# Fitting a minibinder to a bacterial DUF222 protein

How do you cover a patch of greasy aromatic rings while satisfying the charges scattered around it? That is the problem posed by our target, a bacterial DUF222 domain-containing protein. Its site mixes phenylalanine, tyrosine and tryptophan with acidic and basic side chains, which give up their water reluctantly unless they find a partner.

The target sequence: MNETLRDELLEMARRDRTVRAELVASGELFGGYESRMALVHERNARGLRRIIESIGWPGADVVGADGAEAAWIVLQHAIGEPDLLRRALPLLQAAARDGRASPGHAAMLEDRIRFFEGRPQRYGTQFDWDADGNLSPGDVEDPQGLDERRRAVGLPPLADQMEEARSRAASEGEQPPPDHKAYARARDEWAASVGWRAD

The starting minibinder, 82 residues long: SAYRPLFDAFDAFMAREMLAAGKAELTRSEADRLIERFARQYLARPDNEIGLDVDELARELEGYAAFMRALGFRFRVRPDPQ

Co-folded model of the target and the binder:
């Protein structure tokens, strides 16, 4: 157990939760990517990058279950840092095979990278608005084997997760974009602007 | 890319306008007006490299904001008052 690294990770996750809670409570989640939230995510990403460069993926054997969960939260919020997520993927996958990290988190990370890169997902874990106004995973590799792949990493069947995601969006009053073509173009241009895609 | 300065400028613009107005959230009409005004101002900049007209850029900025909402970083828009 490395208590110093664990405490650093817990503090990163606490700051992430705190800034979001303050912005939600004040109603200040406006514009695109709110700048105070973005700064917290960027600082946390730098901290996580340093940890990964030093010891690889900070598994539960080193930082405890809560430290490993904090590292996961920091990683999935580091959307402006493609190289961090790409570097972390093989490390998280190896840790999952060794029982030091969640196989589900490794699957979700692979899909998050594929999603931002515009490639078909492998496990269907990333949902976005489609042209019909529904939350869906879009293109998925080998759809016939999908639920078997999901089961192997501890994920529920796709249909169950999709229902949950749609129910949560509805309860939060989320609406599909009125112009899906413009939405998809903006998503693609944002992804390119931070280095997920060429052009 | 040409879109990185655009998105940075849009985020800064929206933050300034909300602060100046003293508002925590926008109606749909308020959001639409701000987005259109920003689009006109941005396309008038001499260093602008965006090849869209005002309406196209406004719709893309709505899309950008909606995508950030899908990621959990969205602004809130409420129905217009009657």
């Amino acid at each position: 157990m490395n208590e110093t690294l664990r405490d650093e990770l817990l503090e990163m996750a606490r700051r992430d939760r705190t800034v979001r809670a303050e912005l939600v409570a004040s109603g200040e989640l406006f514009g695109g990517y709110e700048s105070r939230m973005a700064l917290v995510h960027e600082r946390n990403a730098r901290g996580l990058r340093r940890i990964i460069e030093s010891i690889g993926w900070p598994g539960a054997d080193v930082v405890g279950a809560d430290g490993a969960e904090a590292a996961w939260i920091v990683l999935q919020h580091a959307i402006g840092e493609p190289d961090l997520l790409r570097r972390a993927l093989p490390l998280l996958q190896a840790a999952a095979r060794d029982g030091r990290a969640s196989p589900g988190h490794a699957a979700m990370l692979e899909d998050r990278i594929r999603f931002f890169e515009g490639r078909p997902q492998r496990y269907g874990t990333q949902f976005d608005w489609d042209a019909d106004g529904n939350l869906s995973p879009g293109d998925v590799e080998d759809p016939q084997g999908l639920d078997e792949r999901r089961r192997a990493v501890g994920l529920p069947p796709l249909a169950d997760q999709m229902e949950e995601a749609r129910s949560r969006a509805a309860s939060e009053g989320e609406q599909p974009p009125p112009d899906h073509k413009a939405y998809a173009r903006a998503r693609d241009e944002w992804a390119a602007s931070v280095g997920w895609r060429a052009d | 890319s040409a879109y990185r300065p655009l998105f940075d400028a849009f985020d800064a613009f929206m933050a300034r306008e909300m602060l100046a107005a003293g508002k925590a959230e926008l109606t749909r009409s308020e959001a639409d007006r701000l987005i259109e005004r920003f689009a006109r101002q941005y396309l008038a900049r001499p260093d602008n490299e965006i090849g869209l007209d005002v309406d196209e850029l406004a719709r893309e900025l709505e899309g950008y904001a909606a995508f950030m909402r899908a990621l959990g970083f969205r602004f809130r828009v409420r129905p217009d008052p009657q």

Every structure and outcome here is computed rather than measured, so treat each as a plausible but untested prediction. All mutations are in the binder, and each mutant is compared with the parent sequence, the best design up to that point.

## The loop after helix 3

If the binder carries R74G, does its predicted binding get stronger? Yes, it does, and this mutant becomes the parent sequence.

The arginine in this loop forms a salt bridge with the target's E174. Glycine gives that up and only brushes the target loop from L29 to G32, while the binder's D11 gains a hydrogen bond to the backbone of target Y33. Glycine can adopt backbone angles that other residues resist, so it may let the loop settle in a way that outweighs the lost bridge.

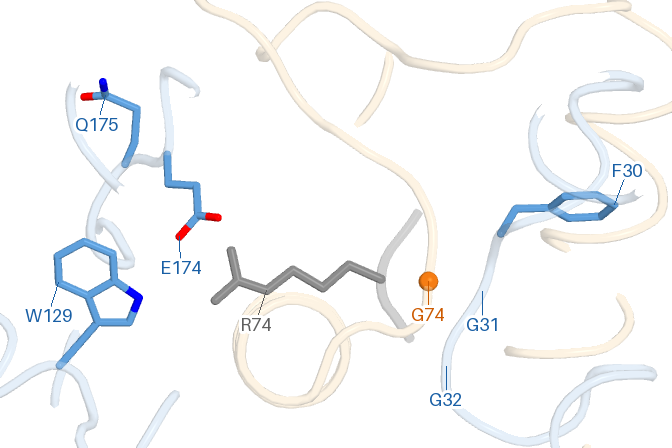
R74G near target F30, G31, G32 and E174, with the old side chain gray, the new residue orange and target residues blue. Throughout, dashed lines are the polar contacts of just the one model drawn; the description keeps to bonds found in a majority of the models.

Can we expect R76P to give the target a stronger partner than the parent sequence? Yes, a stronger one is predicted, and we keep the mutation.

In the parent, this loop arginine lies close to the target's R20, positive against positive. Proline makes no lasting contact, but binder S1 now meets target S193, and binder F73 meets target H77. Relief of repulsion is a reasonable explanation, and a stiffer loop may also help.

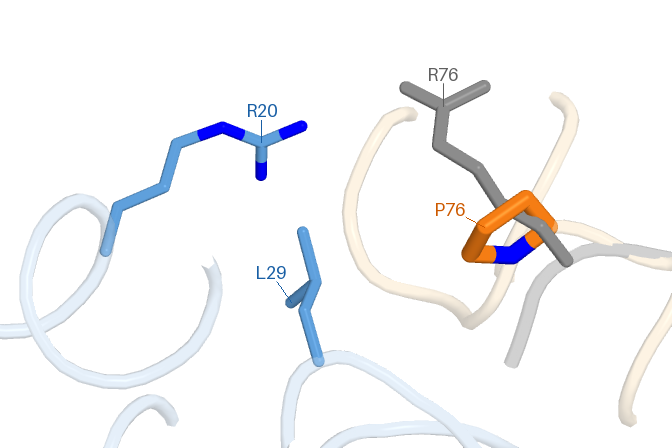
R76P beside target R20 and L29.

Is G74P+F75V worth pursuing for binding? No, it is predicted to bind worse, so the parent stands.

Proline loses the glycine's light touch on target L29 and F30. Valine still rests against F30, though it offers less surface than phenylalanine, and binder F73 parts from target H77. Either a restricted backbone or the missing ring could be responsible.

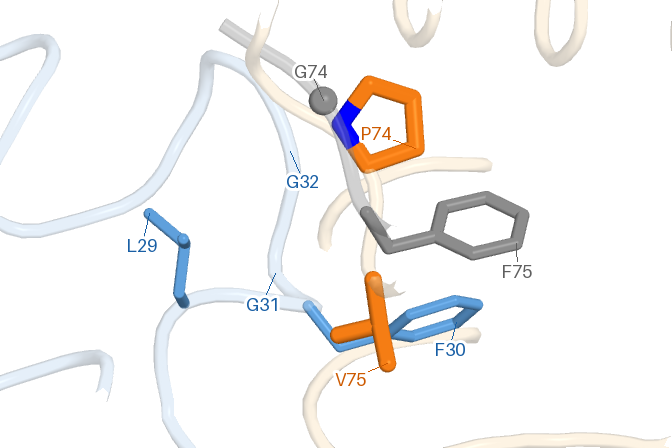
G74P+F75V along the target loop from L29 to G32.

## Helix 3 and the edges of the site

Would G63Y+Y64R strengthen binding? No, the prediction is far weaker binding, and both mutations are dropped.

On helix 3, the new Y63 reaches much further than glycine, lying against target P177, P178, D179, A182 and Y183 and hydrogen bonding to the D179 backbone. Next door, however, the original Y64 rests on target G32 and W190 and hydrogen bonds to the Y33 backbone, whereas arginine only grazes A186 and W190. The salt bridge from binder R59 to target D179 also disappears. Losing the ring at 64 may be costly, and bulk at 63 may displace its neighbours, but we cannot separate the two.

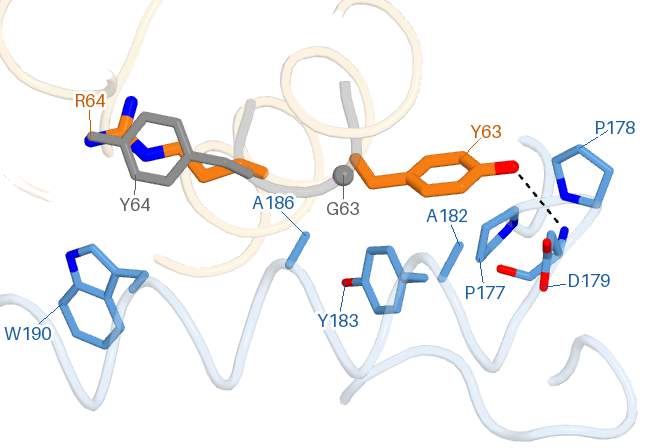
G63Y+Y64R with target P177, P178, D179, Y183 and W190.

Does A65Y give the target a stronger partner? No, the modelled partner is weaker, and alanine stays.

This helix 3 alanine sits lightly against target G31 and G32, while tyrosine finds no stable contact. Nearby contacts rearrange, with binder F73 trading target H77 for A38. Perhaps a large ring cannot be accommodated so close to the target's backbone.

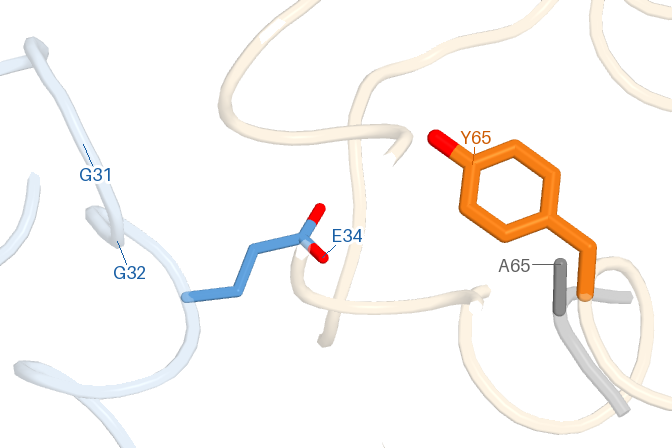
A65Y near target G31, G32 and E34.

Is K23R worth pursuing? Not for binding, which is predicted to be about unchanged, so we keep lysine.

From the loop after helix 1, lysine skims target G27, and arginine skims G27 and E28 without forming a salt bridge. Binder F75 gains contact with target L23 and V24, to no evident benefit.

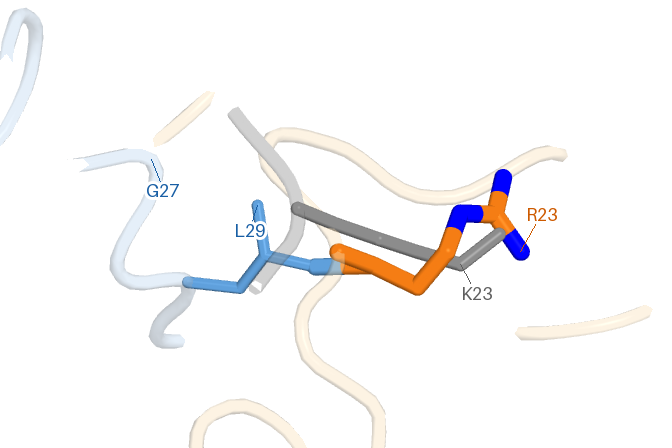
K23R beside target G27 and L29.

If we reverse a charge with E62K, does binding get stronger? No, it is expected to stay about the same, and the parent is retained.

Although position 62 lies on helix 3, neither side chain engages the target consistently here, which probably explains the indifference to charge.

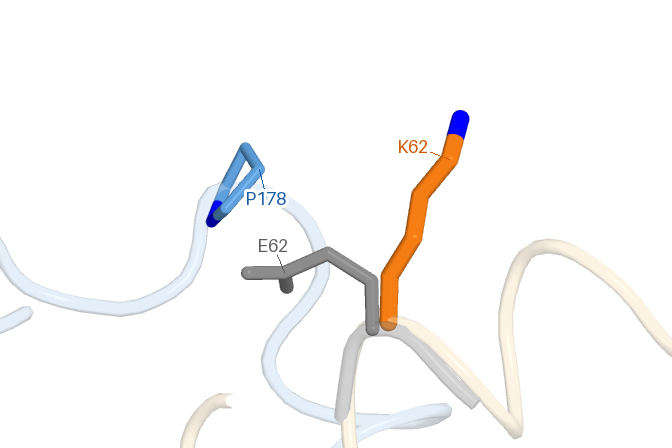
E62K near target P178.

Could A70R make a stronger partner than the parent sequence? Yes, it is predicted to, and it becomes the new parent.

Alanine, near the end of helix 3, scarcely reaches target D128 and Y183. Arginine stretches along target W129 and L135 and forms a salt bridge with E174. Its hydrocarbon stem suits the nonpolar surface and its charged tip suits the acid. Binder L26, A31 and V77 also close in on target F30, so the benefit may extend beyond this pocket.

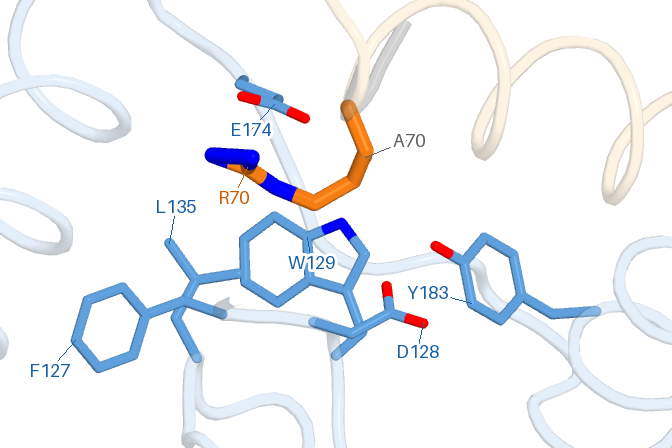
A70R among target D128, W129, L135, E174 and Y183.

## Along helix 1

Is F10N a mutant to pursue? No, its computed binding is worse, and phenylalanine stays.

F10 makes only glancing contact with target G32, and asparagine holds on to nothing. Yet the whole binder shifts: its D11 loses the hydrogen bond to target Y33, and its M14 and L26 leave target F30. The ring may be a structural support that positions other residues.

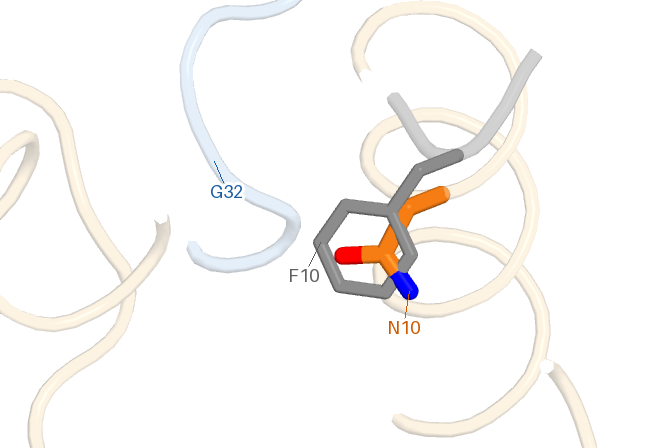
F10N near target G32.

With F7N+A31F, would the binder hold on more tightly? No, its predicted binding weakens instead, so neither mutation is kept.

F7 on helix 1 lies against target E189 and W190, and A31 on helix 2 touches target F30. Neither replacement maintains a contact, and binder Y64 also loses W190. A small polar amide is probably poor cover for tryptophan, although the added bulk at 31 could share the blame.

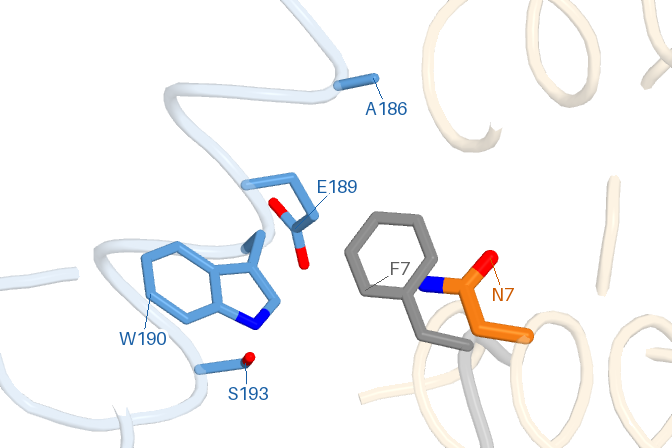
F7N with target A186, E189, W190 and S193.

Does L19R+E49R offer the target a stronger partner? Yes, the prediction is a stronger one, and both mutations enter the parent sequence.

Leucine on helix 1 merely brushes target E28, whereas arginine lies alongside it and forms a salt bridge. Loop position 49 has no persistent contact before or after. At target F30, binder A24 arrives as M14 and L26 leave. The new bridge is the most visible explanation, but both mutations make the binder more positive, and neither is tested alone.

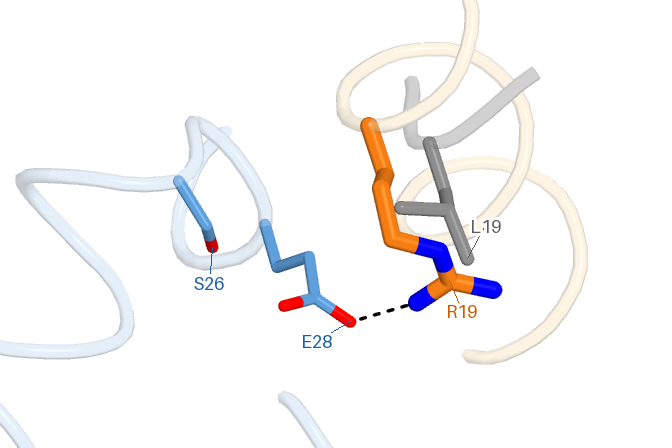
L19R beside target S26 and E28.

## Around the target's W129 and F30

Is R70H worth pursuing for binding? No, it is predicted to bind worse, and arginine remains.

In the current parent, R70 also hydrogen bonds to the backbone of target F127. Histidine preserves that bond and touches target D128, but loses W129, L135 and the E174 salt bridge. Shorter and mostly neutral, it seems able to do only part of arginine's job.

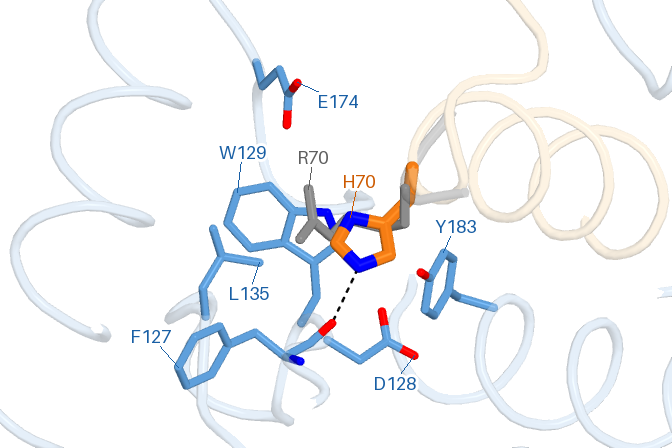
R70H among target F127, D128, W129, L135 and E174.

If the binder carries I50L+F75Y, does binding improve? No, it is expected to weaken, and the parent is unchanged.

Neither residue at loop position 50 engages the target. Tyrosine at 75 meets target F30 as phenylalanine does, though binder A24 slips off that ring. The added hydroxyl might be awkward to bury, or leucine might alter the fold; the contacts do not settle it.

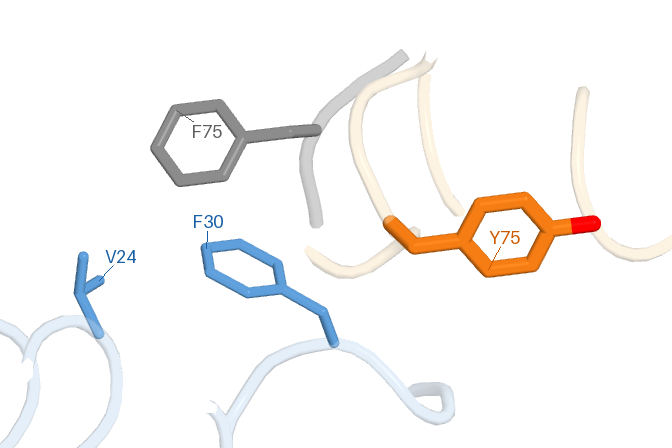
F75Y beside target V24 and F30.

Does going back with R70A give the target a stronger partner? No, a weaker one is predicted, so arginine stays.

Alanine forfeits the hydrogen bond to target F127, the E174 bridge and the close fit along W129 and L135, leaving only faint contact with D128, W129 and Y183. Binder F67 also loses target F116. Together with the histidine mutant, this suggests that the position rewards reach combined with positive charge.

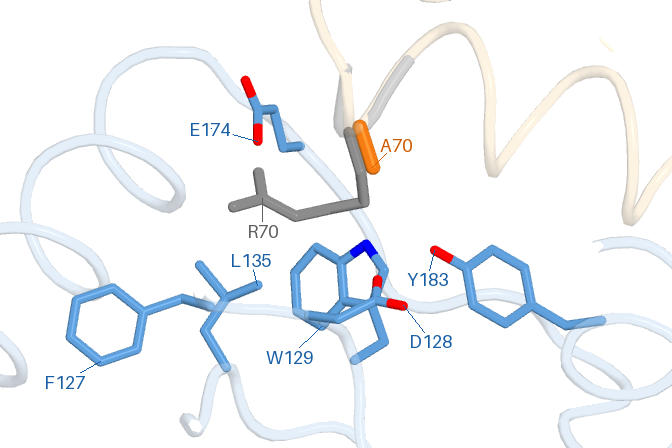
R70A with target F127, D128, W129, L135, E174 and Y183.

Is A24P worth taking further? Not for binding, which comes out about the same in the prediction, so we leave it behind.

Proline loosens this loop's contact with target F30. Elsewhere, binder A65 gains target G31 as binder M14 loses it, and binder F73 gains target H77. These changes may simply cancel.

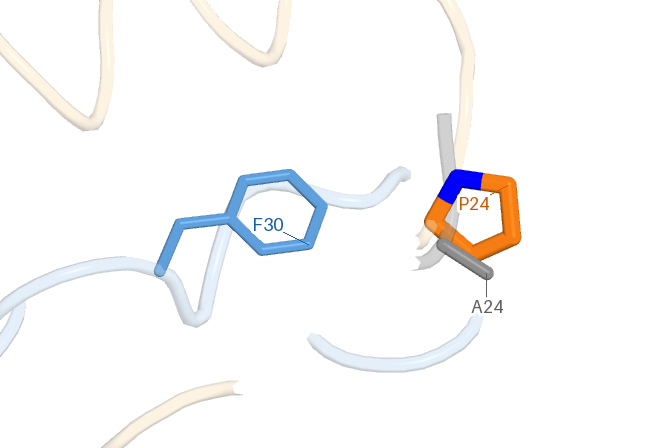
A24P next to target F30.

Would A15V make binding stronger? No, modelled binding stays about the same, and alanine is retained.

On helix 1, valine turns a light touch on target E28 and E34 into firmer contact, and binder R4 gains a hydrogen bond to the backbone of target S193. Extra hydrocarbon presumably earns little against charged glutamates.

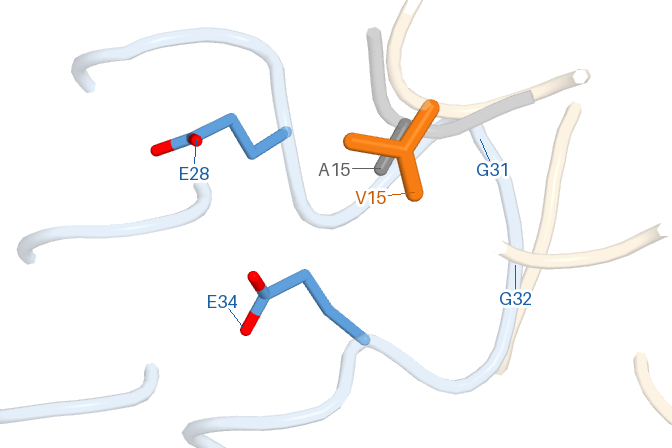
A15V near target E28, G31, G32 and E34.

## The interface as a whole

The best design carries L19R+E49R+A70R+R74G+R76P. It is predicted to be a far better binder than the start, and its interface is modelled with confidence.

Its sequence: SAYRPLFDAFDAFMAREMRAAGKAELTRSEADRLIERFARQYLARPDNRIGLDVDELARELEGYAAFMRRLGFGFPVRPDPQ

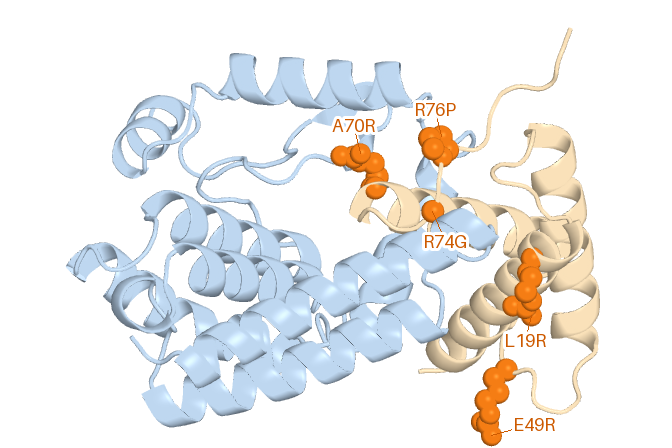
The final complex, with the target pale blue, the binder pale orange and the side chains that differ from the start as orange spheres.

So what does this target want? The predictions favor an aromatic core, with binder F7, Y64 and F67 around target W190, supported by binder M68 and L71. Binder F73 lies against target Y33, H41 and I79, while binder M18 and F75 cover target F30. Of these binder residues, F7, Y64 and F75 are changed only in double mutants, and the case for the others rests on modelled contacts alone.

Around that core, the predictions favor complementary charges. The clearest is arginine at binder position 70, reaching target E174, and arginine at 19 probably helps at target E28. Binder R59 and E60 pair with target D179 and R185, respectively. In the loop after helix 3, glycine at 74 and proline at 76 are both preferred to arginine.

The predictions argue against positive charge near target R20, a bulky ring at binder position 65, a shorter side chain at 70, and polar replacements for the binder's aromatic residues, even one such as F10 that hardly meets the target.